The binder covers a surface of the Fur family transcriptional regulator from Vampirovibrio where helices meet neighbouring strands, and where aromatic, aliphatic and polar side chains lie close together. The binder is a 92-residue minibinder. All structures and binding changes described here come from a computational model that assesses predicted interfaces, and none is measured.

The target sequence is: MTVVTSANRPAKSTQAVLEALQQLSHATAPDVMDWINRTSDAKKVSLTSVYRALNQLVSEAKIKPLNFNDGQVRYELNNHHMHHHHLICTRCEKVQMLDSCPFQPVLTELEGRFRVDYHNFEVFGLCAACLEKP

The starting binder sequence is: MEEFEKLLEKLSDKDRMFFLMMMDFFQSAMESSDEEDFKEELKDGIEFIEEYKDRVKNKPDKNIPEEAYQFMIDYFEYMIDVLKKELEELEQ

Modelled complex:
Amino acid sequence: MTVVTSANRPAKSTQAVLEALQQLSHATAPDVMDWINRTSDAKKVSLTSVYRALNQLVSEAKIKPLNFNDGQVRYELNNHHMHHHHLICTRCEKVQMLDSCPFQPVLTELEGRFRVDYHNFEVFGLCAACLEKP
Amino acid sequence: MEEFEKLLEKLSDKDRMFFLMMMDFFQSAMESSDEEDFKEELKDGIEFIEEYKDRVKNKPDKNIPEEAYQFMIDYFEYMIDVLKKELEELEQ
């Protein structure tokens, strides 16, 4: 997926953030910063520069913010080929991916009538392991 | 219902997310153990908020109530003042 014209390439830190999010799932800003600083020979990036890059990428619809209701904002790539939805265990906090989008029939019905840029759908409950612990 | 949450609901998704990102930023930065990193993060964060505030004032979305924008701007100005005082104490 092309995200911008070639004449308006992202700044160096925004490219590094995109690369980090290709490798990380539902990462927080500190997670992204740590990944960049651990894997790059370049000057370390600050937390603020990561937030600046994340804000720009959200505004360009290249990434989407996620709220897992744990007080942290997380991010992942805006992948039009695969919609990722999450199952969050409220006991152990493990996160699993839901392989299919339950909203796909609705999205199909909206084609031509409403442009959907993104949607959020997460499931909260108990994972199988936590269900086995009365 | 808290009046703060009511005003946030009137903002666009983009503006609301920026507000939440900055709250997350400040919490994350305050948990840093390195004083020099903390001072640099405060300076950069203040600048980031000032830039966003100026963009909102220059290009307000007319579908958003003025009171919601003004509340968000007032909150950021308060936060900037608090952070500047923290910076002054650290720079002494």

The binder's second and third helices face the target. Each trial makes one or more replacements in the binder and is compared with the parent, meaning the best design up to that point.

Trial 1 makes the replacement E47Y in the third helix, where the glutamate only grazes target R52. The E47Y form is predicted to grip the target less tightly. The model cannot place it with confidence, so its contacts are unknown. Losing a negative charge near the arginine may contribute.

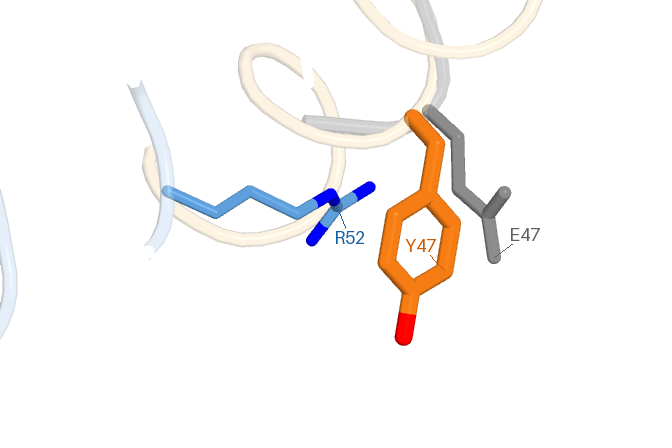
E47Y laid onto the parent's pose near target R52, with the old side chain gray, the new one orange and target residues blue. Only one of the repeated predictions is pictured each time, with dashes for its possible hydrogen bonds; some don't hold up in repeat predictions, and the text doesn't count them.

Trial 2 tests F48L, also in the third helix, where the binder's ring rests against target Y51, R52 and N55. Predicted binding worsens, and no reliable pose emerges. Leucine stays hydrophobic but probably cannot reproduce the broad, flat face that phenylalanine offers these residues.

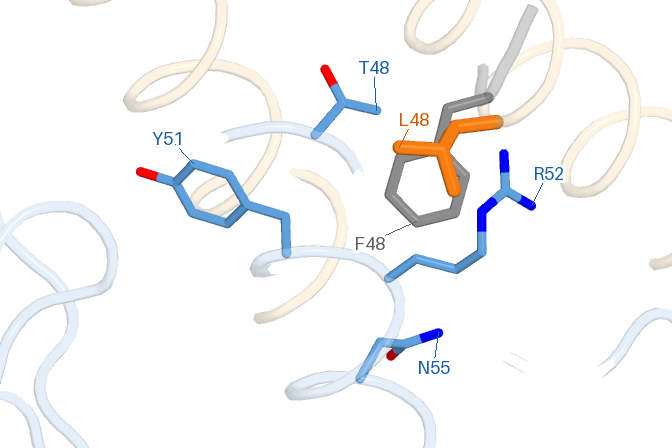
F48L with target T48, Y51, R52 and N55.

Trial 3 introduces D24A in the second helix. The aspartate lies against target Y51 and hydrogen-bonds to it. Relative to the parent, D24A makes the predicted interaction weaker, and the placement is uncertain. Alanine has no side-chain acceptor, so loss of that bond is a likely cause.

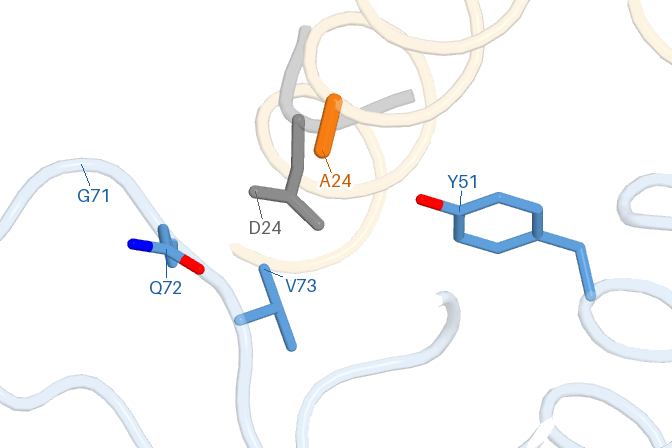
D24A with target Y51, G71, Q72 and V73.

Trial 4 combines K14I, F18L and M21L in the second helix. Binder K14 brushes target S59, F18 brushes target N55, and M21 sits against target Y51, L54, N55 and Y75. This form is expected to hold the target less tightly. It has no dependable pose, and the trial cannot separate the effects of the replacements.

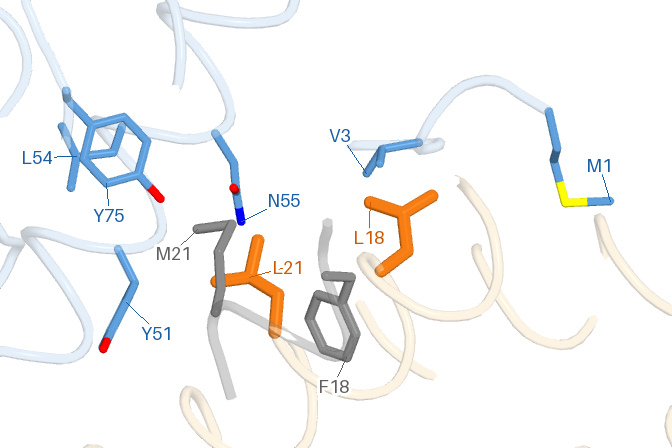
M21L and F18L with target residues including Y51, L54, N55 and Y75.

Trial 5 makes D44K in the third helix. The aspartate contacts target T48, and a hydrogen bond involving backbone links it to target R52. The computed verdict is poorer binding, with no settled pose. A positive charge near the arginine may be repulsive.

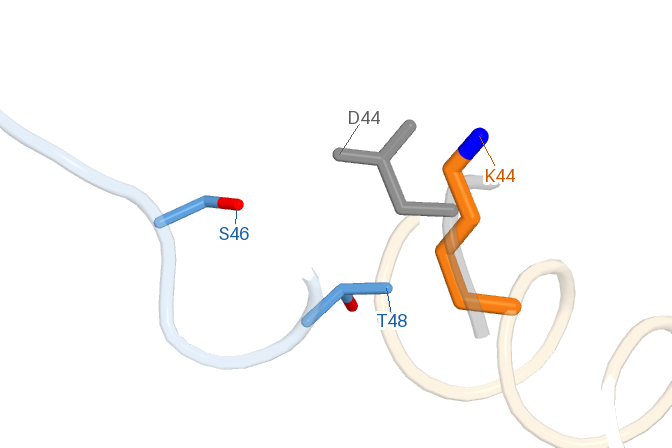
D44K with target S46 and T48.

Trial 6 combines F25Q, G45M and E51D. Binder F25 lies against target L47, T48 and Y51, G45 skims target T48, and E51 forms a salt bridge with target R52. Together, the replacements leave the predicted interaction about as strong as the parent's, which is retained.

The pose shifts. Binder Q25 keeps contact with target Y51 and hydrogen-bonds to N55, binder M45 finds no lasting partner, and binder D51 touches target V4. Binder M17 and L20 reach target N67, and M21 exchanges target Y75 for V58. Binder E41 loses target S46 and its bond to the L47 backbone. Gains and losses appear to balance in this altered arrangement.

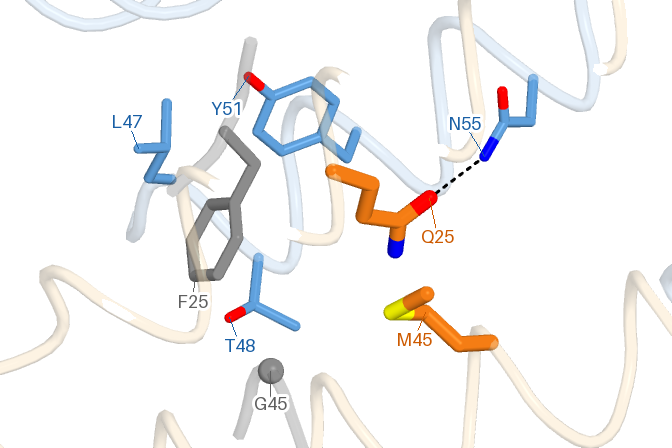
F25Q and G45M with target L47, T48, Y51 and N55.

Trial 7 tests E51H, replacing the binder glutamate that pairs with target R52. The E51H form has a looser predicted grip and cannot be positioned reliably. Histidine is mostly neutral and would not sustain the salt bridge.

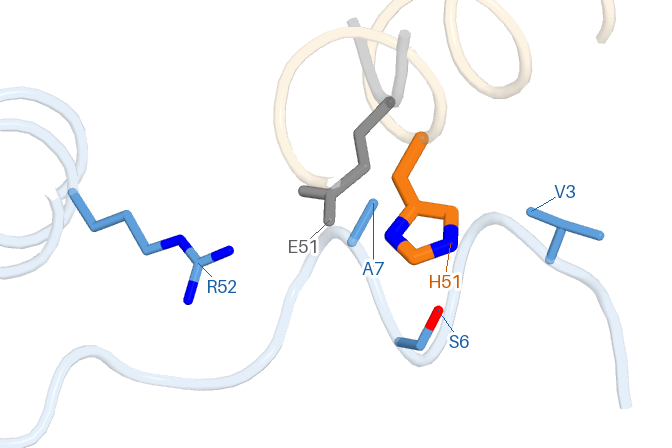
E51H with target V3, S6, A7 and R52.

Trial 8 makes E51D alone, at the same partner of target R52. Modelled binding worsens, and the pose is unresolved. Aspartate keeps the charge but is one methylene shorter, which suggests that reach matters in the parent's arrangement. Its tolerance in trial 6 may depend on the accompanying replacements and the shifted pose.

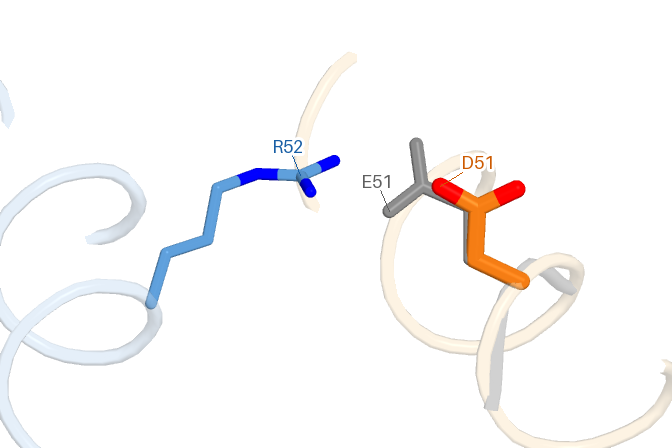
E51D laid onto the parent's pose near target R52.

Trial 9 introduces F25L in the second helix, where the ring covers target L47, T48 and Y51. Compared with the parent, the interaction is predicted to be weaker, and no trustworthy pose results. Leucine probably covers this patch less well, and it cannot make the hydrogen bond that glutamine forms in trial 6.

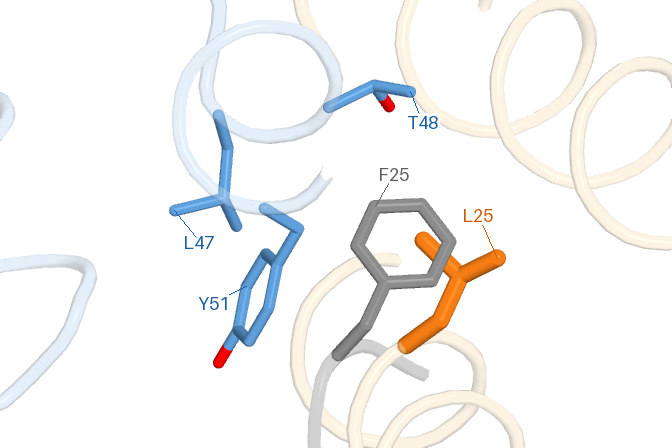
F25L laid onto the parent's pose near target L47, T48 and Y51.

Trial 10 combines M17Y, S28I and F48Y. Binder M17 contacts target P65, S28 lightly touches target P30, L47 and Y51, and F48 rests on target Y51, R52 and N55. This form is predicted to bind less tightly, with its placement in doubt. Each replacement adds bulk, so crowding is plausible, but none can be singled out.

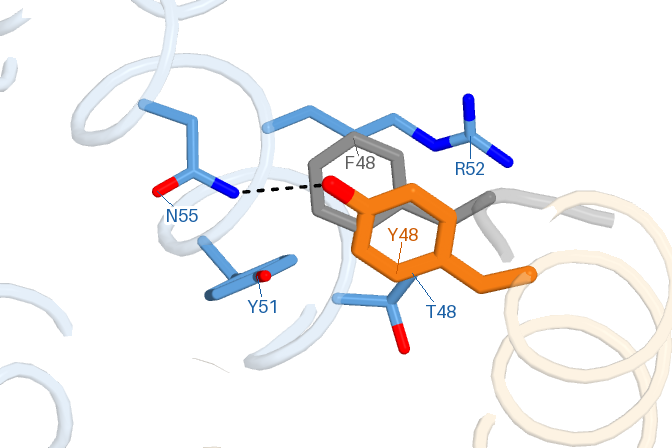
F48Y with target T48, Y51, R52 and N55.

Trial 11 combines D13T, L20F and E51M. Binder D13 has no persistent target contact, L20 grazes target V73, and E51 pairs with target R52. Expected binding declines, and the model settles on no pose. Methionine cannot form the salt bridge, which fits the single replacements at this position, although the other changes may contribute.

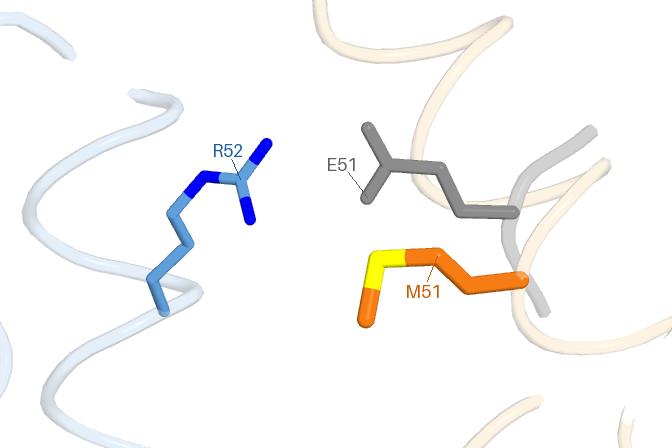
E51M with target R52.

Trial 12 makes M21L alone, where the methionine sits against target Y51, L54, N55 and Y75. Relative to the parent, M21L makes the predicted interaction far stronger, and this design becomes the new parent.

Binder L21 contacts target L54 and N55. Binder M17 gains target V58, while D24 adds a hydrogen bond to target Y75 and another, involving backbone, to target Y51. The shorter, less flexible leucine may let the helix seat more closely, so that its neighbours engage. The result also suggests that K14I, F18L or both account for the loss in trial 4.

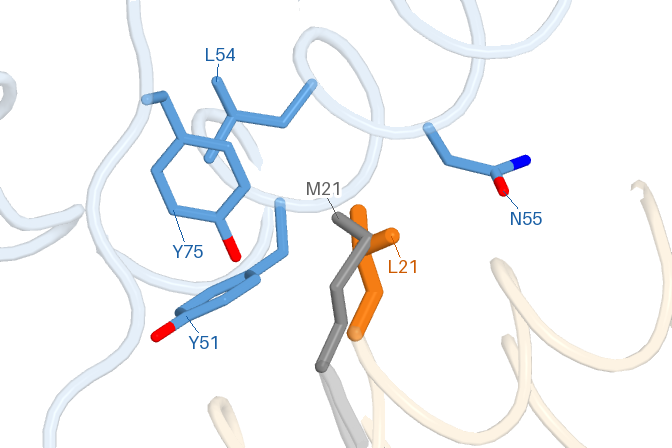
M21L with target Y51, L54, N55 and Y75.

Trial 13 adds D24N, A29V and E51I to the new parent. Binder D24 now hydrogen-bonds to target Y51 and Y75 and touches V73, binder A29 brushes target L47, and binder E51 pairs with target R52. This form is predicted to grip far less tightly, and its pose is uncertain. Removing both carboxylates probably disrupts the polar contacts, though their separate shares are unknown.

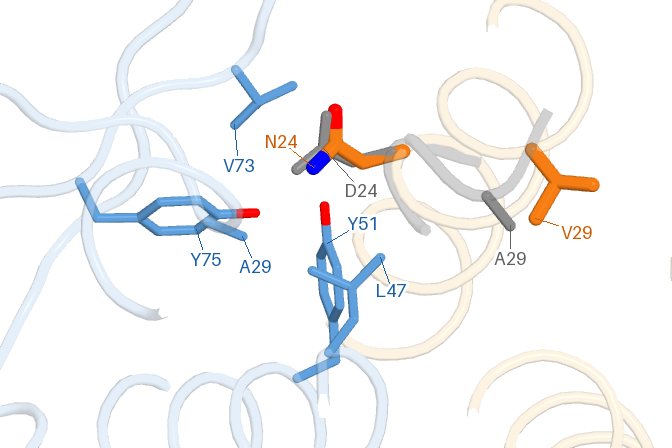
D24N and A29V laid onto the parent's pose near target A29, L47, Y51, V73 and Y75.

Trial 14 combines D24G, D44E and F48L. Binder D24 bonds to both target tyrosines, Y51 and Y75, while D44 contacts target T48 and F48 contacts target R52 and N55. Computed binding worsens sharply, with no credible pose. Earlier losses from D24A and F48L point toward those positions, and glycine may also destabilize the helix. The effect of D44E is not isolated.

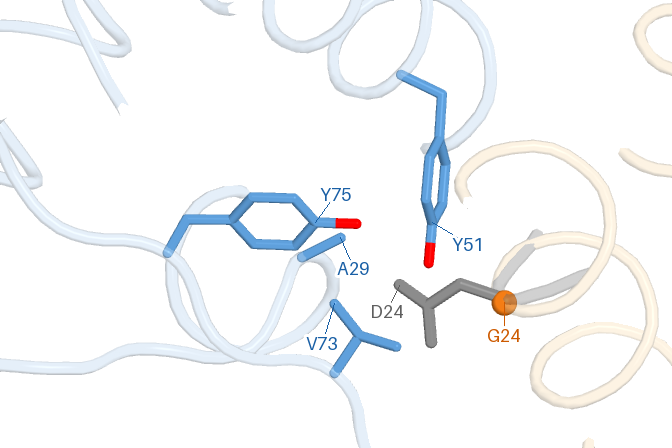
D24G laid onto the parent's pose near target A29, Y51, V73 and Y75.

Trial 15 tests E9A in the first helix, at a residue with no lasting target contact. The predicted interaction is essentially neither stronger nor weaker, and the parent is kept. Alanine also stays clear of the target, as expected for a position outside the interface.

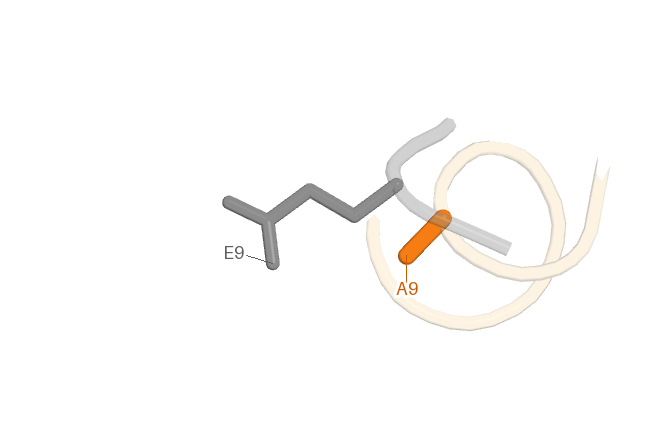
E9A, with no target residue close enough to be drawn.

Trial 16 makes F25M, replacing the binder ring that lies over target L47, T48 and Y51. The F25M form is expected to hold the target far less tightly. Of those partners, methionine keeps only Y51, and binder S28 loses contact with target P30. A narrow, flexible chain apparently cannot cover the ring's patch or offer a compensating bond like that of glutamine.

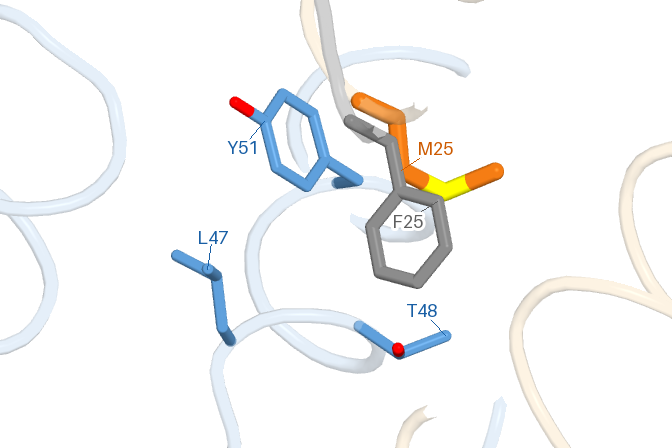
F25M with target L47, T48 and Y51.

Trial 17 combines F18I, E47N and E51D. Binder F18 skims target N55, E47 skims target R52, and E51 forms the salt bridge to that arginine. Predicted binding is much worse, and the binder cannot be placed reliably. Shortening one acid and neutralizing another near the arginine may be responsible, but a role for F18I cannot be excluded.

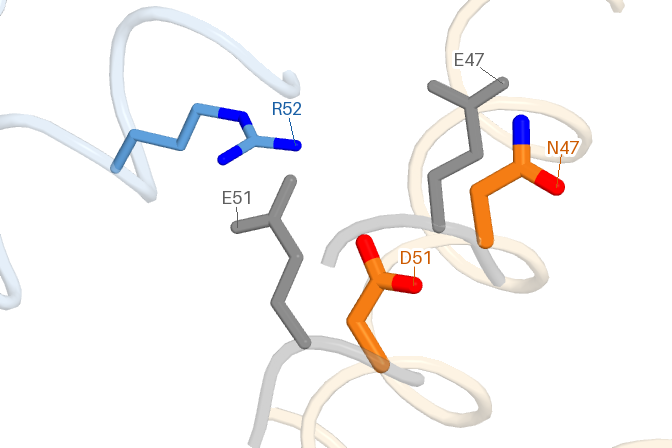
E51D and E47N laid onto the parent's pose near target R52.

Trial 18 combines A29I, E41N and R55S. Binder A29 grazes target L47, E41 contacts target L47 and hydrogen-bonds to its backbone and to T48, and binder R55 has no stable target contact. Relative to the parent, these replacements make the predicted interaction far stronger, and all are carried forward.

Binder I29 still only grazes target L47, N41 touches L47 without the former hydrogen bonds, and S55 remains out of contact. Elsewhere, binder M17 gains target K64 and F18 settles against target N55 and V58, while F25 loses target L47 and S28 loses target P30. The second helix may be seated differently, but the contacts do not clearly explain so large a gain, and no single replacement can be credited.

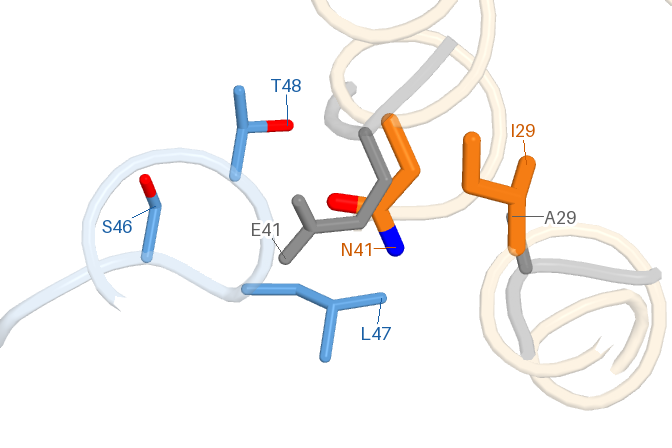
E41N and A29I with target S46, L47 and T48.

The best design overall is that of trial 18, which carries M21L, A29I, E41N and R55S. It has a confidently modelled interface and is predicted to bind far better than the starting design.

Its sequence is: MEEFEKLLEKLSDKDRMFFLLMMDFFQSIMESSDEEDFKENLKDGIEFIEEYKDSVKNKPDKNIPEEAYQFMIDYFEYMIDVLKKELEELEQ

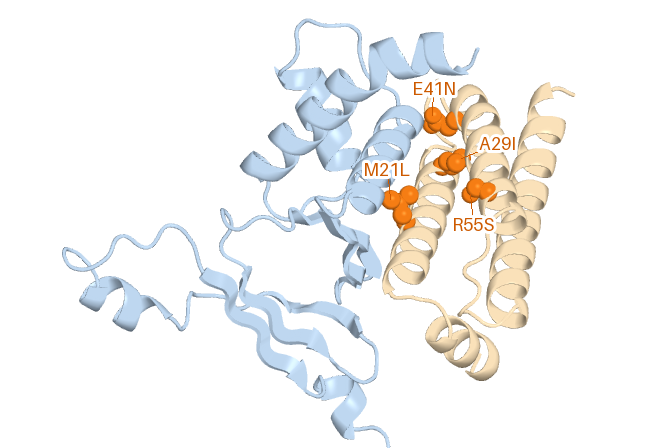
The whole final complex, with the target pale blue, the binder pale orange and the side chains that differ from the start as orange spheres.

The predictions favor a binder whose second helix lays hydrophobic side chains along the target's helix and strands. Leucine is preferred to methionine at binder position 21, which faces target Y51, L54, N55 and Y75 in the final design. Binder M17, F18 and L20 extend that surface over target V58, P65 and V73, and K14 bonds to the backbone of target S59. Phenylalanine is favored at binder positions 25 and 48, both against target Y51, with the former also covering T48 and the latter R52 and N55.

The favored polar residues are aspartate at binder position 24, bonding to target Y51 and Y75, and glutamate at binder position 51, long enough to reach target R52. Binder I29, N41 and S55 are supported only as a set, and they show that the hydrogen bonds of E41 can be spared in that setting. The predictions argue against trading either central phenylalanine for an aliphatic side chain, removing the acid at binder position 24, or neutralizing or shortening the one at 51 on its own. Near target R52, they also disfavor lysine at binder position 44 and tyrosine at binder position 47.